Side-chain replacements in a minibinder against an AtuA-like protein

The starting design is a 63-residue minibinder: GEPLDFDPDRPLTPKDAEAILEDLEELKKKSPEAASLFFPDEFAARIAAALPEDRLPAFRALQ

Its target is an AtuA-like ferredoxin-fold domain-containing protein from Bacillota: MARVALRGYCQVRSGDKGDTLDLTVFAPNDGFYRALEEQLTPAAVLEHFRGLARGPAEVYPLPRVRGIKIVLRNALGGGGPASLRLDAQGKSLAAAMLRMTVEVPDEVLAATPFMRPPRAVLQAPGE

Every structure and every effect on binding described here is computed, not measured.

The binder's first helix lies against the target's strands and its P63–V65 loop. Binder I20 touches target V65, binder E22 and D23 form salt bridges with target R64, and binder L27 rests on target Y60, L62 and K69. The binder's N-terminal loop reaches target F26, V65 and R66, while the loop after the first helix brings L37 and F38 onto the strands. Each variant is compared with the parent, meaning the best design so far.

1. Consider F43->L, in the binder's second helix, which is predicted to worsen binding. F43 has no steady partner, whereas leucine reaches target F26 and V65. However, the binder shifts: its S31 gains a hydrogen bond to target E58, but its L4 leaves target V65 and its E22 loses the salt bridge to target R64. These losses may outweigh the gains.

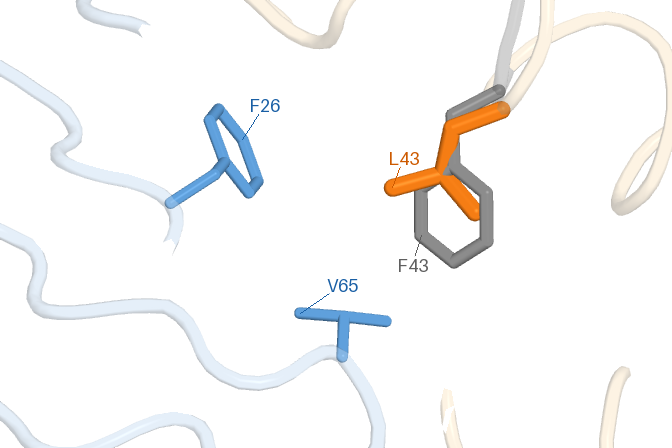
F43->L near target F26 and V65, with the old binder laid onto the new pose, the old side chain gray, the new one orange and target residues blue. Throughout, dashed lines are the polar contacts of just the one model drawn; some don't hold up in repeat predictions, and the text doesn't count them.

2. The P3->N variant is modelled to engage the target about as strongly as the parent does. Proline, in the N-terminal loop, leans on target R66, and asparagine substitutes a backbone hydrogen bond to the same residue. Binder F43 also meets target R13 and F26. The exchange appears even, and P3 stays.

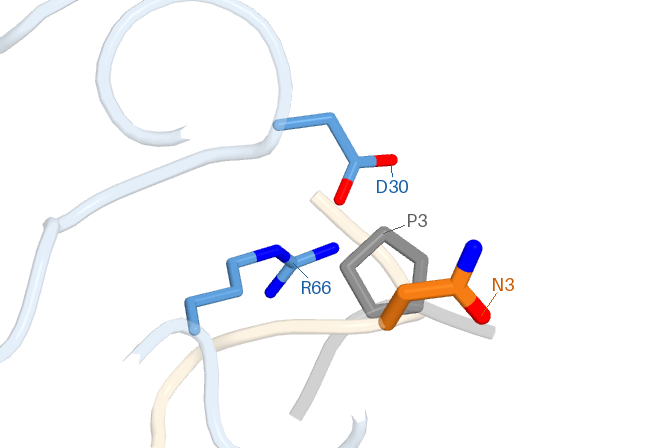
P3->N with target D30 and R66.

3. With I20->M, in the first helix, predicted binding improves. Isoleucine touches only target V65, while methionine spans both V65 and F26. Its longer, flexible, nonpolar side chain probably covers this hydrophobic patch more fully. Binder F43 also gains contact with target R13. This variant becomes the parent.

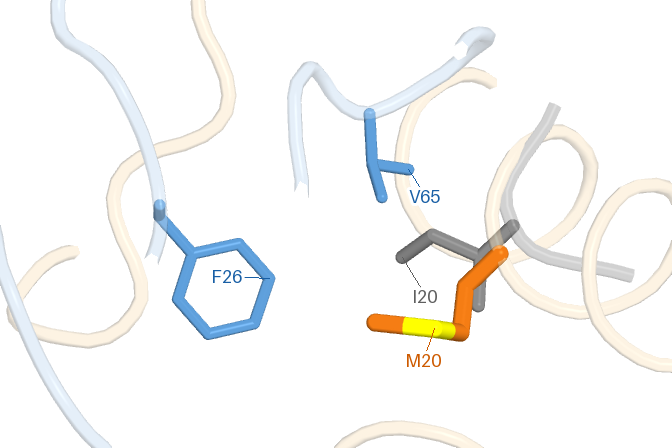
I20->M beside target F26 and V65.

4. Consider D23->I, which is expected to worsen binding greatly. From the first helix, aspartate fits against target L62, P63 and R64, hydrogen-bonds to the backbone of R64 and V65, and pairs with the charge of R64. Isoleucine still lies against this stretch but can make none of the polar bonds. Their loss is the likely cause, and new contacts from binder L4 and D9 do not compensate.

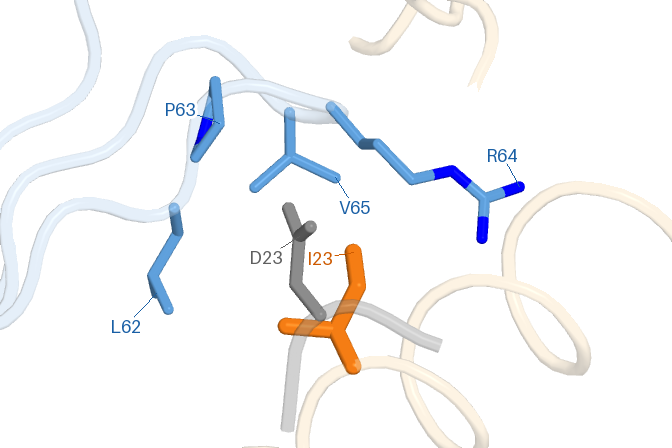
D23->I with target L62, P63, R64 and V65.

5. In the model, the F43->Y variant binds about as well as the parent. Phenylalanine here contacts target R13 and F26, while tyrosine keeps only R13. Neither the added hydroxyl nor the lost contact seems to matter much, and the parent is unchanged.

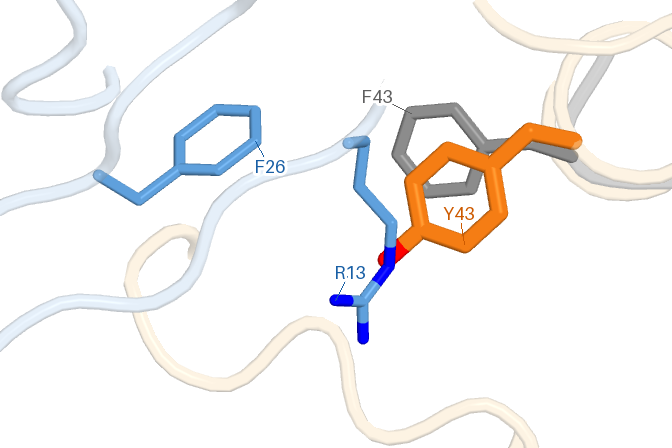
F43->Y near target R13 and F26.

6. For L4->V, in the N-terminal loop, computed binding improves. Leucine only grazes target R64 and R66. With valine, the binder's backbone hydrogen-bonds to the backbone of target R64, and binder D5 forms a salt bridge with target R66. Beta-branched valine favors an extended chain, which may align the loop for both interactions. V4 is carried forward alongside M20.

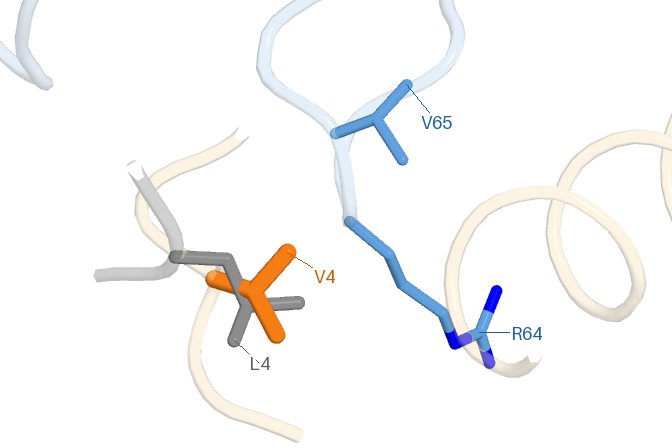
L4->V with target R64 and V65.

7. Take M20->T, which is predicted to weaken binding sharply. Where methionine covers target F26 and V65, threonine hardly reaches V65. A short, polar side chain presumably leaves the hydrophobic patch poorly filled.

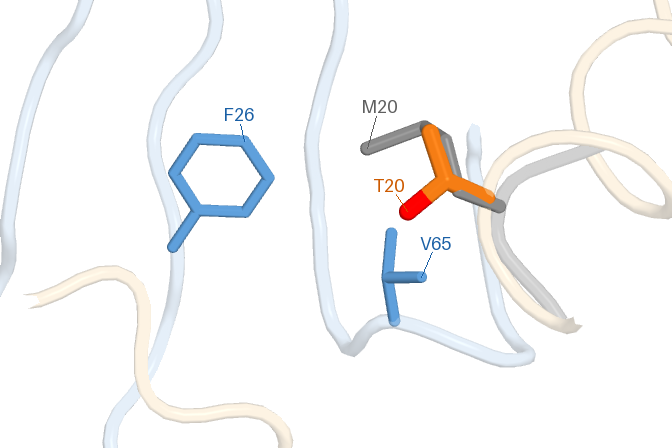
M20->T beside target F26 and V65.

8. The A34->I variant is expected to bind less strongly than the parent. Alanine, in the loop after the first helix, sits on target Y60. Isoleucine keeps that contact and adds target V71, but binder S31 comes away from Y60. The extra bulk may disturb the loop's fit, so a new hydrophobic contact need not be a net gain.

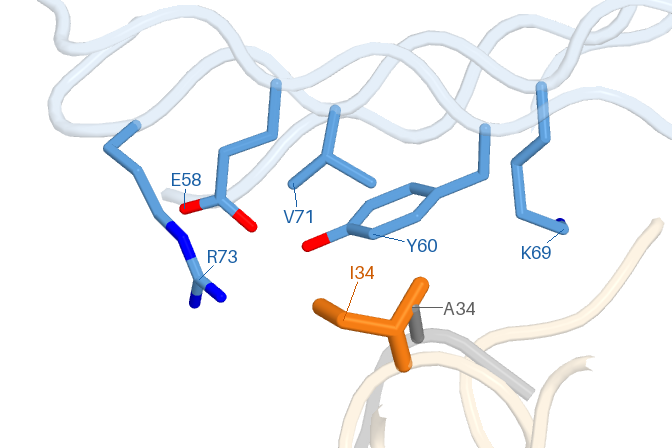
A34->I among target E58, Y60, K69, V71 and R73.

9. With E22->Q, in the first helix, predicted binding holds. Both side chains lie along target R64, and glutamine replaces the salt bridge with a hydrogen bond. The negative charge here appears dispensable, but with nothing gained the parent keeps E22.

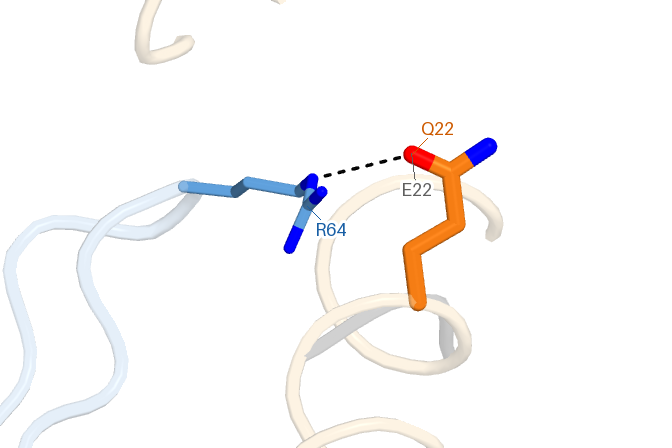
E22->Q next to target R64.

10. Consider M20->F, which leaves modelled binding about where it was. Phenylalanine contacts target F26 and V65 just as methionine does. Together with isoleucine and threonine, this suggests that the position needs a nonpolar side chain able to reach both partners, and that an aromatic ring adds little. M20 stays.

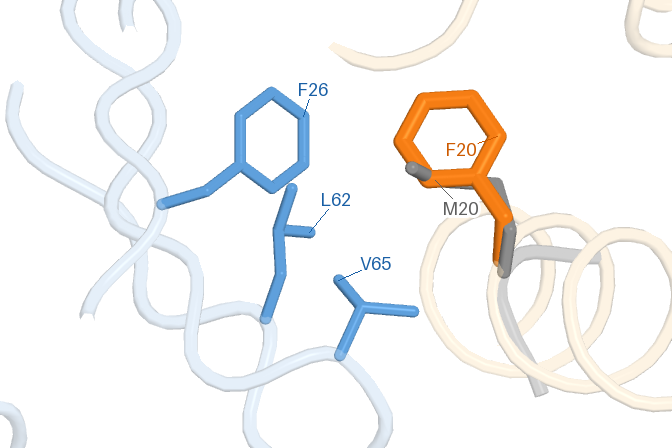
M20->F with target F26, L62 and V65.

11. The D23->Y variant is predicted to engage the target far less strongly than the parent does. The binder cannot be placed reliably, so its new contacts are unknown. Tyrosine, like isoleucine, lacks the compact carboxylate that bonds to target R64 and V65, which plausibly explains both results.

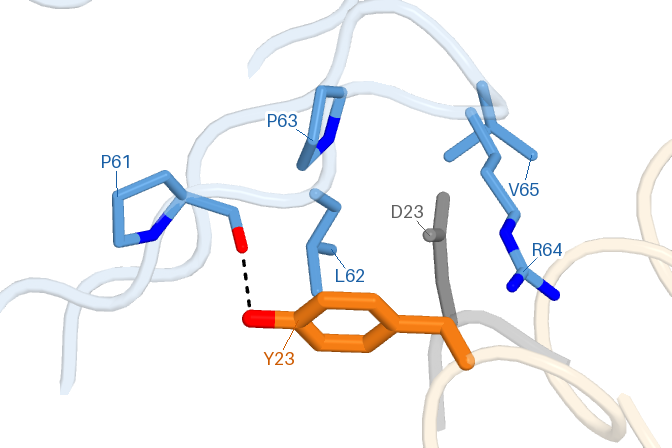
D23->Y with target P61, L62, P63, R64 and V65.

12. When the loop replacements V4->W, P8->F and L37->W are made together, computed binding worsens. W4 loses the backbone bond to target R64 and finds no steady partner. F8 keeps target Q11 and F26 but gives up proline's packing and backbone bond with target R13. W37 retains target K17 while losing D22 and V71. The salt bridge from binder D5 also disappears. The larger rings may fit these loops poorly, but no single replacement can be blamed.

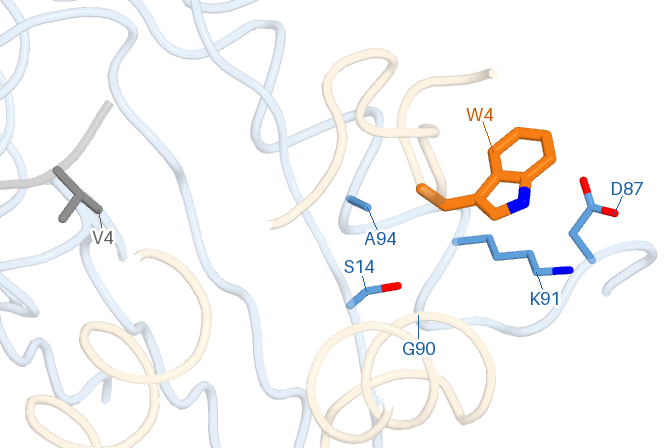
V4->W, with the old binder laid onto the new pose and target S14, D87, G90, K91 and A94 drawn.

13. Consider F43->L on the present parent, where it is predicted to improve binding. Leucine keeps target R13 and lets go of F26. Binder V4 gains a backbone hydrogen bond to target R66, and binder R46 no longer sits close to the like charge of target R13. The same replacement was unfavorable in the first variant, where the binder shifted. M20 and V4 may now steady the pose, a reminder that a replacement's effect depends on its background. L43 joins the parent.

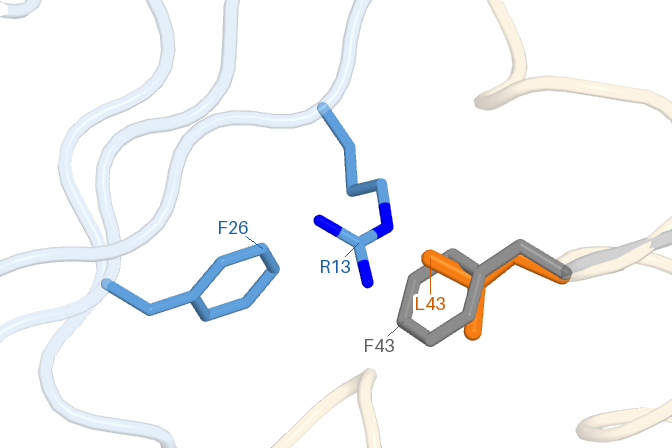
F43->L near target R13 and F26.

14. The variant combining F39->G, D41->T and A45->E is modelled to bind more strongly than the parent. In the loop before the second helix, F39 rests on target T24, whereas G39 makes a backbone-to-backbone hydrogen bond with target D16. Binder F38 does likewise, and the backbones of binder A34 and S36 bond to target K69. Binder L37 leaves target K17 and D22, and binder V4 loses its bond to target R66. Position 41 goes from no steady contact to brushing target S14 and G15, while position 45, in the second helix, has no steady partner in either form. Glycine's flexibility may let the loop settle against the strands, though its share is not isolated. All three replacements are carried forward.

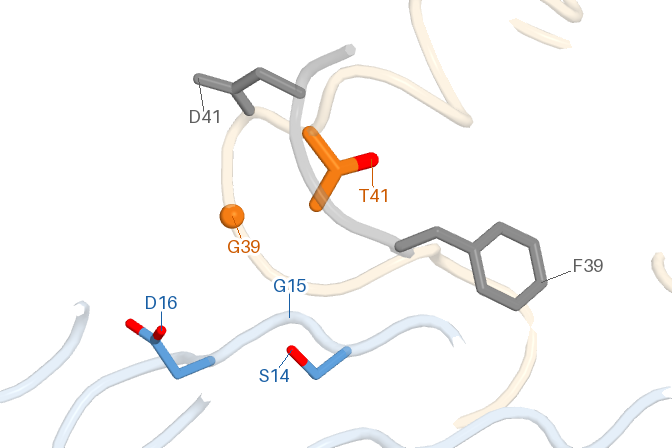
F39->G and D41->T near target S14, G15 and D16, with the old binder laid onto the new pose.

15. With V4->W alone, predicted binding worsens. Tryptophan keeps target V65 and reaches F26, but the backbone bond to target R64 is gone. Binder P3 and D5 also part from target R66, and binder F6 from target V65. The loop's alignment seems to be worth more than the packing a large ring provides.

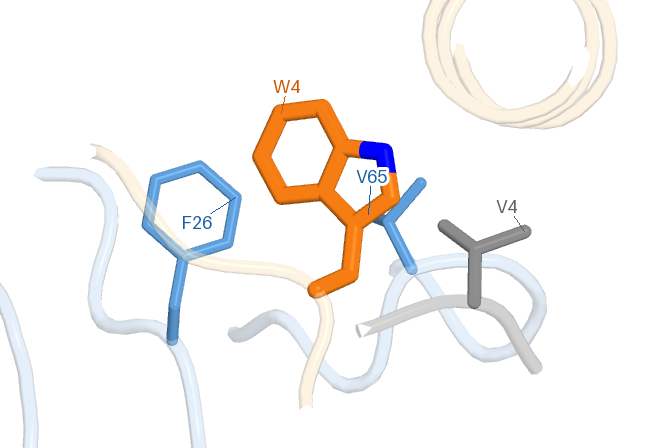
V4->W near target F26 and V65, with the old binder overlaid on the new pose.

16. Consider F38->H, which is expected to weaken binding greatly. In the parent, this loop phenylalanine nestles among target G15, D16, K17, T20, D22 and V71, and its backbone bonds to D16 and D22. Histidine only skims the site. The binder shifts, and even its distant P3 and V4 lose contacts. The smaller, more polar ring probably cannot anchor the loop.

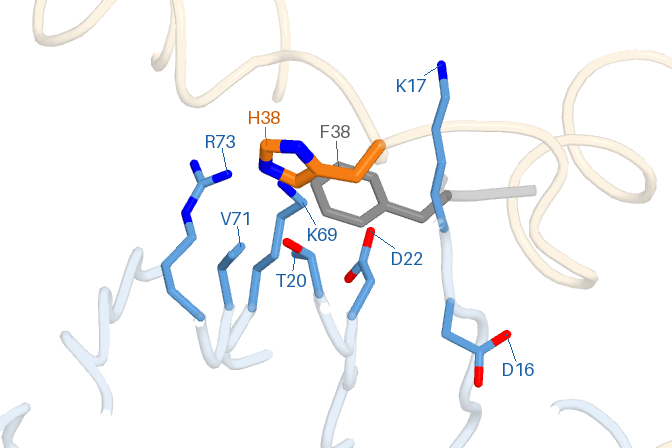
F38->H among target D16, K17, T20, D22, K69, V71 and R73.

17. The variant carrying the loop replacements D9->L, S36->E and F38->N is computed to bind far less strongly than the parent. L9 still touches target Q11 but loses aspartate's hydrogen bond to it and the salt bridge to target R13, which binder L43 also leaves. E36 keeps the backbone bond to target K69 and adds a salt bridge to target K17. N38 retains only target K17 and D22 from phenylalanine's site. The histidine result makes position 38 a likely contributor, although the three effects cannot be separated.

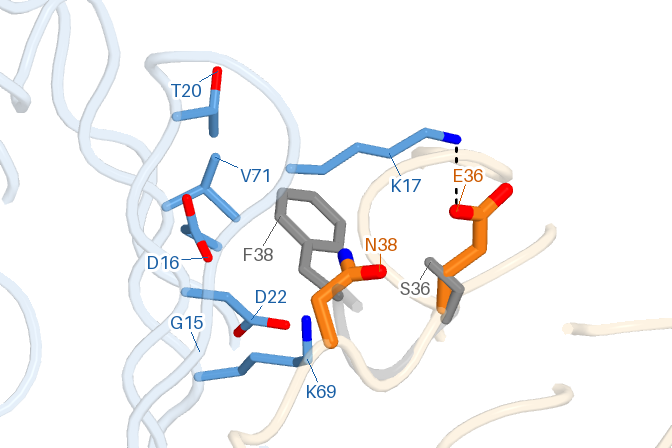
F38->N and S36->E with target G15, D16, K17, T20, D22, K69 and V71.

18. For P3->L, modelled binding worsens. Proline lies against target R64 and R66, whereas leucine makes only glancing contact with R66. Binder V4 loses its backbone bond and D5 its salt bridge, and a new backbone bond from binder F6 to target R13 does not make up the difference. Proline's rigidity may help position the loop, though asparagine was tolerated in the starting design.

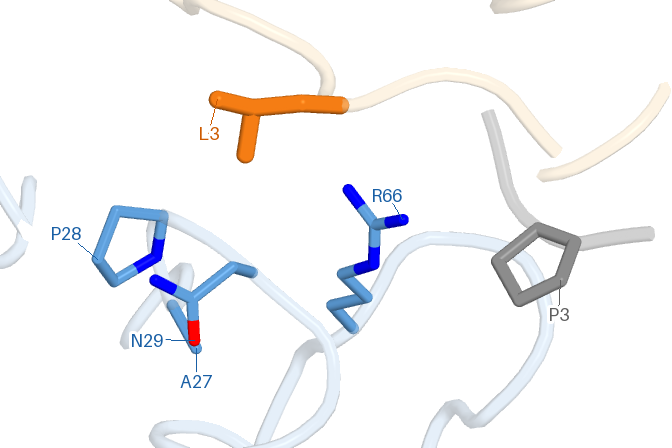
P3->L near target A27, P28, N29 and R66, with the old binder laid onto the new pose.

19. Consider E22->A, which is predicted to leave binding essentially unchanged. Alanine still touches target R64 but forms no salt bridge. As with glutamine, the charge seems to contribute little, perhaps because binder D23 already pairs with that arginine. The parent keeps E22.

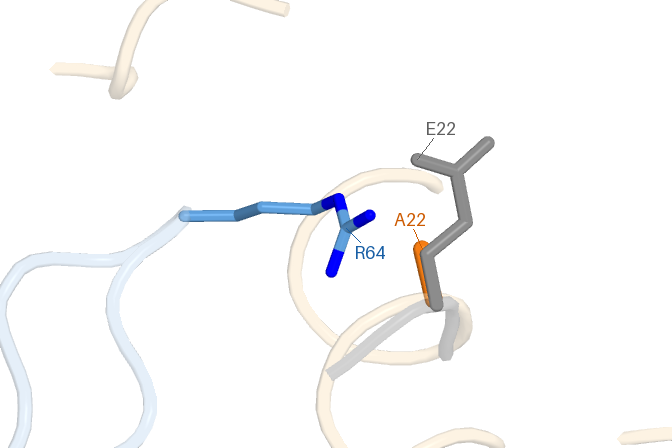
E22->A next to target R64.

The best design overall is variant 14, which carries L4->V, I20->M, F39->G, D41->T, F43->L and A45->E. Its interface is modelled with confidence, and it is predicted to bind far better than the starting design.

Its sequence is: GEPVDFDPDRPLTPKDAEAMLEDLEELKKKSPEAASLFGPTELAERIAAALPEDRLPAFRALQ

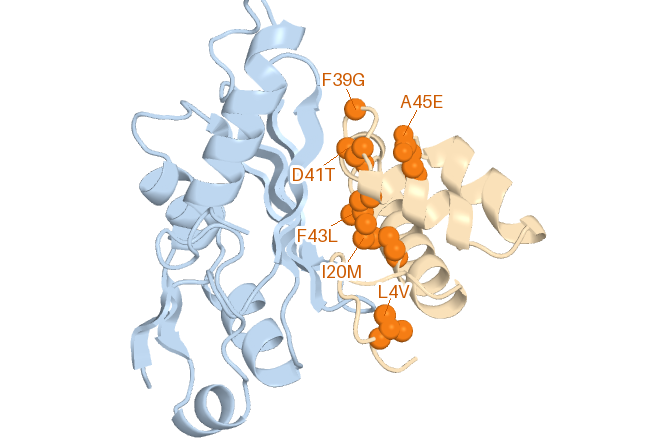
The whole final complex, with the target pale blue, the binder pale orange and the side chains that differ from the start as orange spheres.

The predictions favor a binder anchored at positions 20, 23 and 38. Position 20 needs a long nonpolar side chain, methionine or phenylalanine, spanning target F26 and V65. Position 23 needs aspartate to meet the charge of target R64 and the backbone of its loop. Position 38 does best with phenylalanine, seated between target G15–K17, T20, D22 and V71.

Around these anchors, the predictions favor loops that bond to the target through their backbones, as seen with P3 and V4 near target R64, and with G39, introduced alongside T41 and E45, near target D16. Leucine at binder position 43 helps with M20 and V4 in place, and position 22 can do without its charge. The changes to avoid are a short polar residue at 20, loss of the carboxylate at 23, smaller polar residues at 38, and added hydrophobic bulk at 3, 4 or 34, where new contacts come at the expense of existing ones.